The target is a DUF6933 domain-containing protein from Cytophagales, and the sequence shown may be just one domain of it. Its binding site combines a helical surface of charged and aromatic side chains with neighbouring loops.

Target sequence: MTNIYCTIKLEKLIGKGLISTEEISPSPIGNWNANLFSLNGRKCMILMNDISYYSLIFLDILKKDLINFQELFYHRLVDQFNYDNLNFSTDLSPTLLNTCKPNFIRTNNNRKVLGTMNEFIHDIKYLFHNEYNSNLKNIDINELNHNLTNNLVGALKPKQGDFGKPIEIMNILLQNMSDKL

The starting design, a 71-residue minibinder: NEEFQRQRDELDAQLADVDAQLAALFAEFADDDLSDEEFEEFASVYRVLKRQKKDLFAQAKEVREAENRAQ

All structures and binding outcomes here are computed predictions, with no affinity measurements behind them.

The binder presents two helices and their connecting loop to the target's helical stretch from N118 to N130 and its loop residues between L152 and F163. Each candidate is made from, and compared with, the best design so far, called the parent.

The first candidate is F26Y+A30P+N68E. In helix 1, F26 rests against the target's E119 and H122, while A30 in the loop and N68 in helix 2 only graze the target's K125 and Q160. The prediction flags little or no change in affinity, and the parent stays. Y26 keeps H122 but leaves E119, and P30 and E68 make no lasting contact. The binder's D19 also loses its like-charge approach to E119, so small losses and gains may cancel.

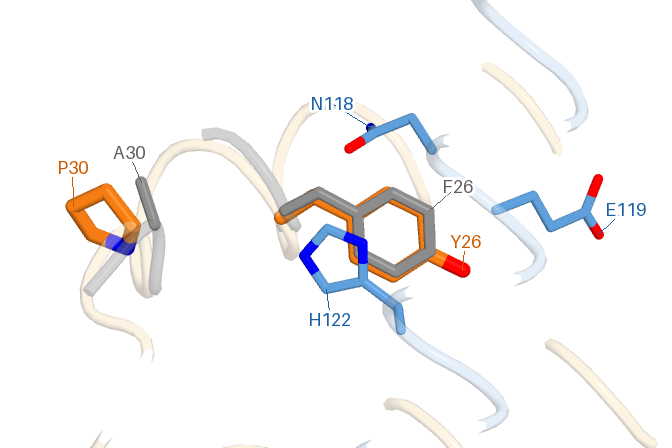
F26Y and A30P near the target's N118, E119 and H122, with old side chains gray, new ones orange and target residues blue. These views use one predicted model apiece and draw its polar contacts as dashes; the description keeps to bonds found in a majority of the models.

F39M changes a helix 2 phenylalanine that lies against the target's Y126 and H129. The variant's predicted affinity sinks far below the parent's. No reliable bound arrangement emerges, which suggests that flexible methionine cannot replace a flat, rigid face against these two rings.

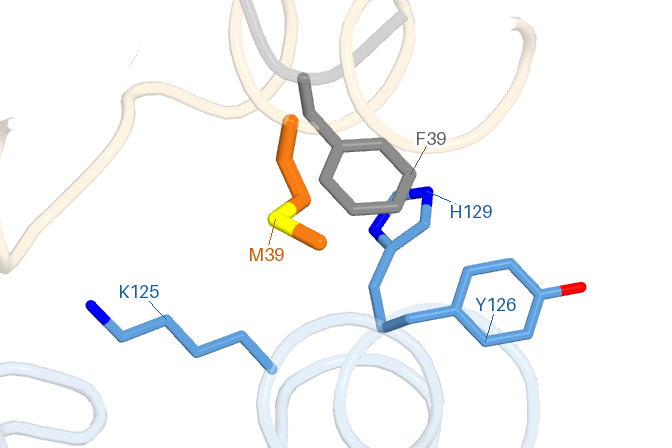
F39M with the target's K125, Y126 and H129.

F42R replaces the helix 2 ring that meets the target's H122. The mutation is expected to make the binder bind much worse. Its placement becomes uncertain, plausibly because arginine brings a charge that is costly to bury where a nonpolar ring sat.

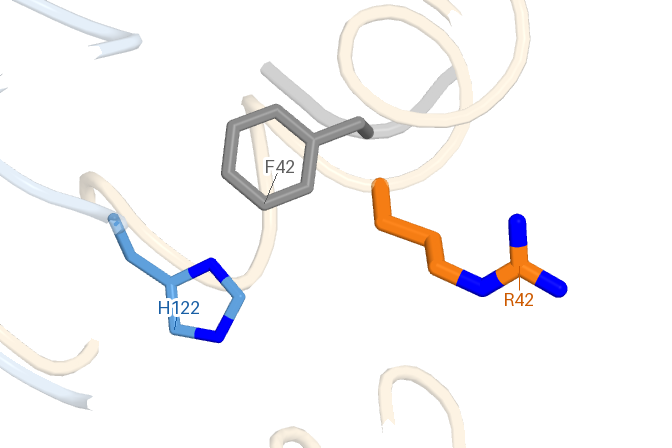
F42R beside the target's H122.

Y46I alters a helix 2 tyrosine that hydrogen-bonds to the target's D123 and presses against both D123 and Y126. Modelled binding is far weaker than the parent's, and the complex is poorly defined. Isoleucine is hydrophobic, but it has neither the ring nor the hydroxyl that probably suit this partly polar spot.

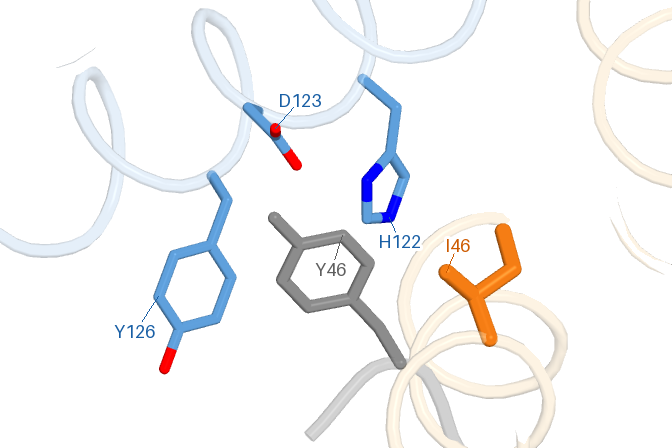
Y46I with the target's H122, D123 and Y126.

D32L changes a loop aspartate that touches the target's S38 and forms a salt bridge with its K125. Predicted binding is sharply down, with no dependable docking. Leucine cannot pair with lysine, and it may also disturb the loop, since aspartate often stabilizes turns.

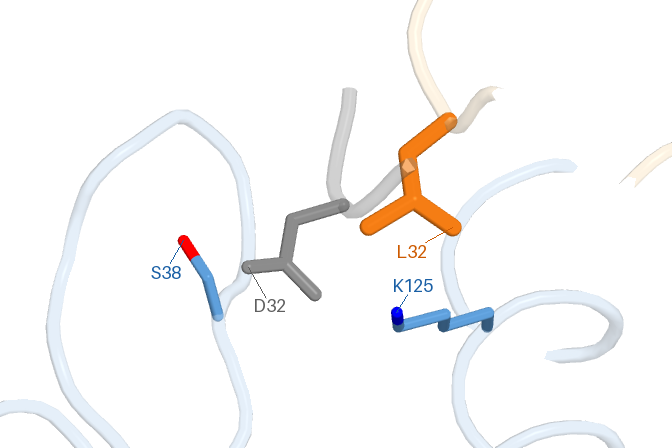
D32L near the target's S38 and K125.

F26W+Y46S+E67D alters the ring against the target's E119 and H122, the tyrosine bonded to its D123, and a helix 2 glutamate that brushes its Q160. Carrying these mutations, the binder is predicted to be severely impaired and finds no settled position. Losing Y46 is a reasonable suspect, given Y46I, but the three effects cannot be separated.

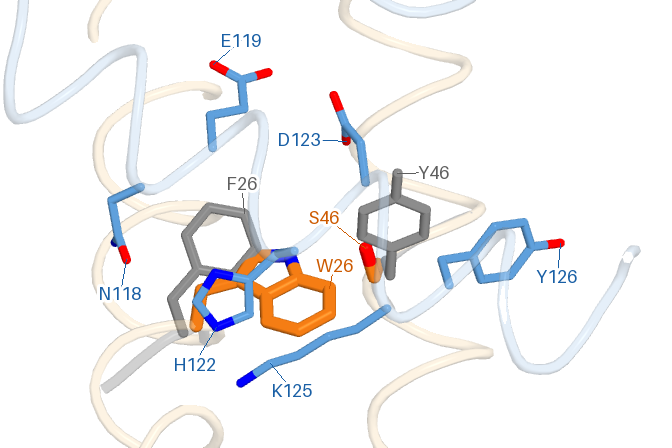
F26W and Y46S, with the variant laid onto the parent's pose, among the target's N118, E119, H122, D123, K125 and Y126.

In D33N+R47G+K61V, the loop's D33 starts out hydrogen-bonded to the backbone of the target's N40. In helix 2, R47 lies along the target's Y126 and hydrogen-bonds to it, and K61 skims its D162. The prediction flags a large loss of affinity, and the binding geometry is unresolved. Glycine removes the side chain that held Y126 and tends to weaken helices, though the other mutations may share the blame.

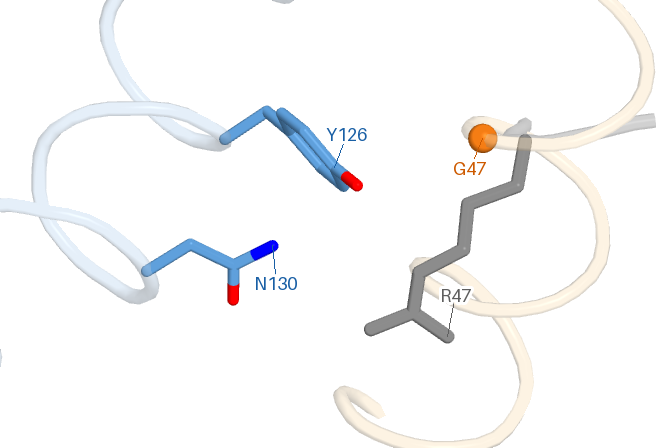
R47G with the target's Y126 and N130.

R8F changes a helix 1 arginine with no persistent target contact. Predicted affinity rises above the parent's, and this candidate becomes the new parent. F8 has no stable contact either, but the binder's F57 now reaches the target's V153, while D33 loses its bond to N40. The benefit may be indirect, through a small shift in how the binder sits.

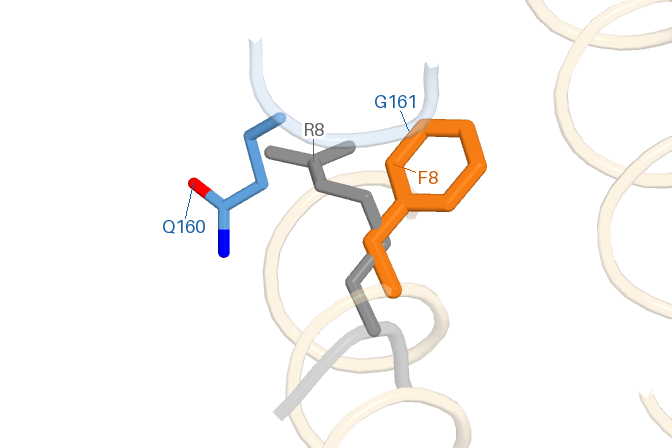
R8F near the target's Q160 and G161.

Y46T again replaces the tyrosine that engages the target's D123 and Y126. The mutation is expected to make binding much worse, and no convincing complex forms. Threonine has a hydroxyl but probably cannot carry it far enough to reach D123. Together with isoleucine and serine, it points to a need for tyrosine's length and ring.

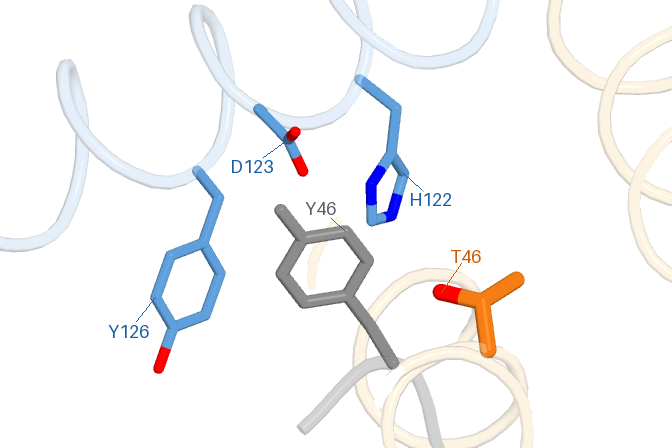
Y46T with the target's H122, D123 and Y126.

A43V enlarges a helix 2 alanine that sits against the target's Y126. Computed binding is far weaker than the parent's. V43 still touches Y126; elsewhere, the binder's F8 and D12 pick up the target's Q160, and F57 loses V153. These contacts do not explain so large a drop, but branched valine may crowd a tight spot or strain the helix.

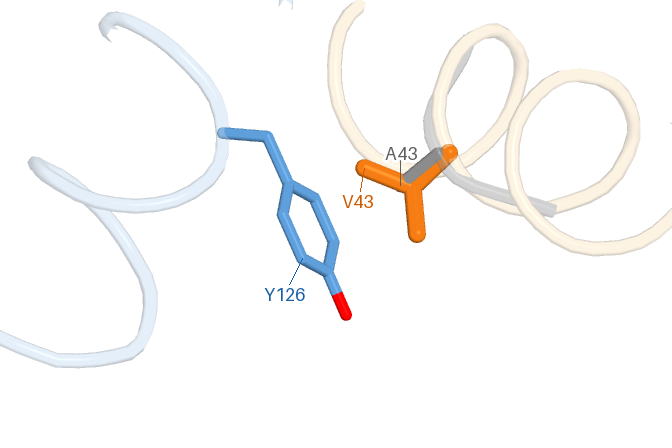
A43V against the target's Y126.

F42N puts a small amide in place of the ring beside the target's H122. Predicted binding is steeply down, and the binder cannot be placed reliably. Since neutral asparagine fares as poorly as arginine, the missing aromatic surface is the likelier common cause.

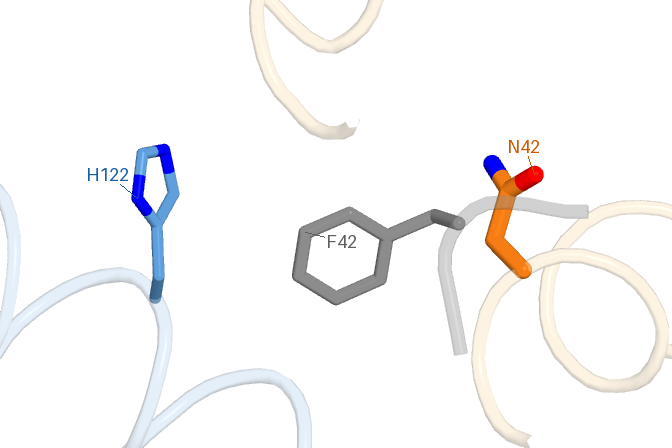
F42N beside the target's H122.

D55N neutralizes a helix 2 aspartate that makes no regular contact with the target. Carrying it, the binder is improved in predicted binding and becomes the parent, with R8F retained. N55 also stays clear of the target. However, the binder's F8 now lies against the target's Q160, D12 hydrogen-bonds to Q160, and A60 meets G161, while F57 gives up V153. Similar Q160 contacts accompanied A43V, so they cannot be the whole explanation; the altered charge may help indirectly.

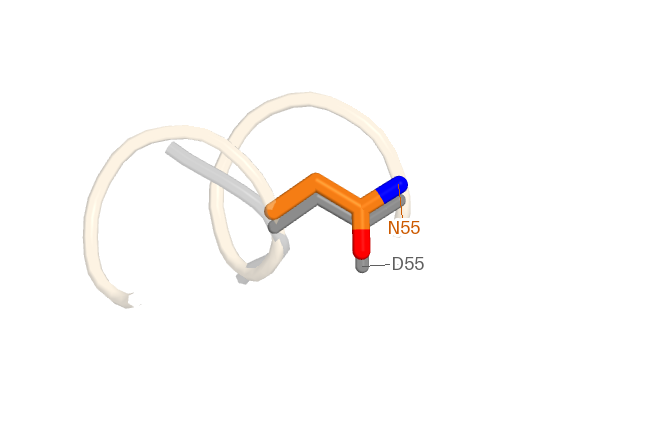
D55N, with no target residue close enough to be drawn.

A60S adds a hydroxyl to a helix 2 alanine touching the target's G161 and F163. The prediction flags essentially unchanged affinity, so the parent stands. S60 keeps G161 and loses F163, suggesting that this contact with F163 contributes little.

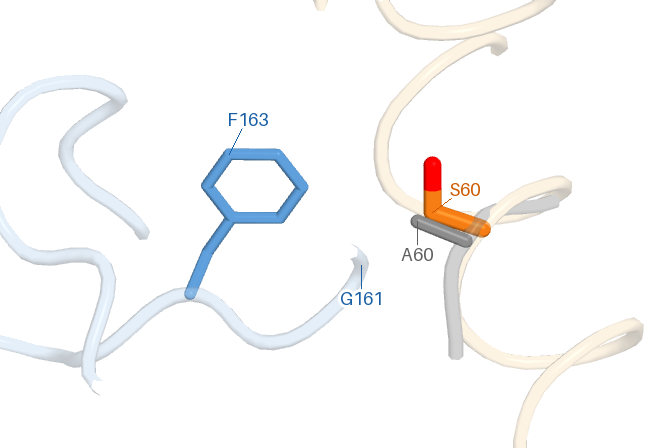
A60S with the target's G161 and F163.

F42W+L56V+A60S combines that mutation with two others in helix 2. In the parent, F42 touches both H122 and Y126 of the target, and L56 has no consistent target contact. Predicted affinity climbs above the parent's, and all three mutations are carried forward. W42 retains both partners, V56 remains out of contact, and S60 touches only G161. The binder's F26 gains a backbone hydrogen bond with H122, and F29 settles against H122 and K125. D32 loses its salt bridge to K125, so that pairing alone may not account for D32L. The larger indole plausibly reshapes the packing around H122, but its effect is not separated from that of L56V.

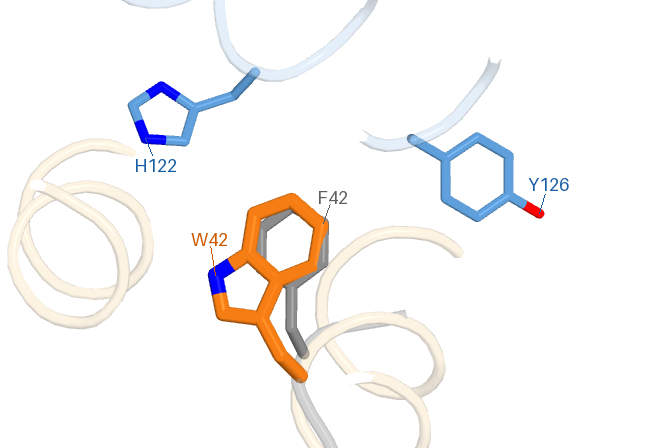
F42W with the target's H122 and Y126.

S60A reverses the mutation at the serine touching the target's G161. The mutation is expected to make no real difference to binding, and the parent keeps serine. A60 regains F163 without evident benefit. The preceding gain therefore probably comes from F42W, L56V or both.

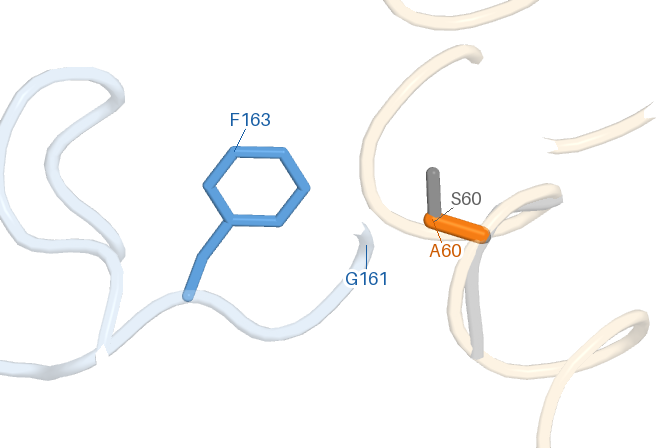
S60A with the target's G161 and F163.

F26Y, now alone, alters the ring that contacts the target's E119 and H122 at a position that also makes a backbone hydrogen bond with H122. Modelled binding is on par with the parent's, and F26 is kept. Y26 preserves these contacts, so the hydroxyl appears to be tolerated without adding much. The binder's D19 again loses its proximity to E119, with no net gain.

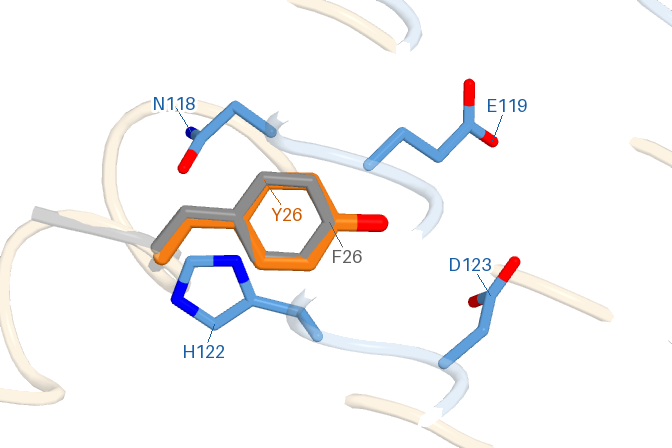
F26Y with the target's N118, E119, H122 and D123.

The best design overall is the starting binder with R8F+F42W+D55N+L56V+A60S. It is predicted to bind far better than the start, and its interface is modelled with confidence.

Final sequence: NEEFQRQFDELDAQLADVDAQLAALFAEFADDDLSDEEFEEWASVYRVLKRQKKNVFAQSKEVREAENRAQ

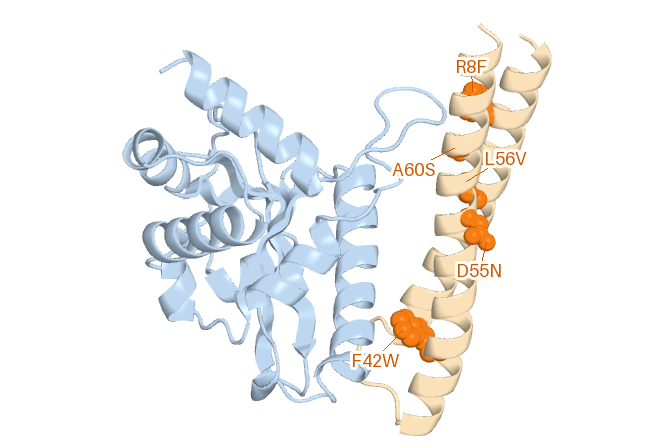
The final complex, with the target pale blue, the binder pale orange and side chains that differ from the start as orange spheres.

For this target, the predictions favor an aromatic cluster around its H122, Y126 and H129. The binder supplies phenylalanine at 39, tryptophan or phenylalanine at 42, and tyrosine at 46, where it also bonds to the target's D123. Position 26 accepts phenylalanine or tyrosine, with F29 alongside. Against the target's Y126, a small alanine at 43 is preferred, and R47 adds packing and a hydrogen bond. The binder's K50 and K53, never varied, complement the target's acidic E119 and D123.

At the target's loop, the favored design sets F57 against L152, G154 and F163, with L15 also on F163. The binder's Q5, F8, D9 and D12 gather around the target's Q160, D12 pairs with its K157, and R64 with its D162. Most of these contacts are untested individually. Either alanine or serine serves at 60, and phenylalanine at 8 and asparagine at 55 are favored for reasons the contacts leave unclear. The predictions argue against non-aromatic replacements at 39, 42 and 46, valine at 43, and leucine in place of the loop's D32.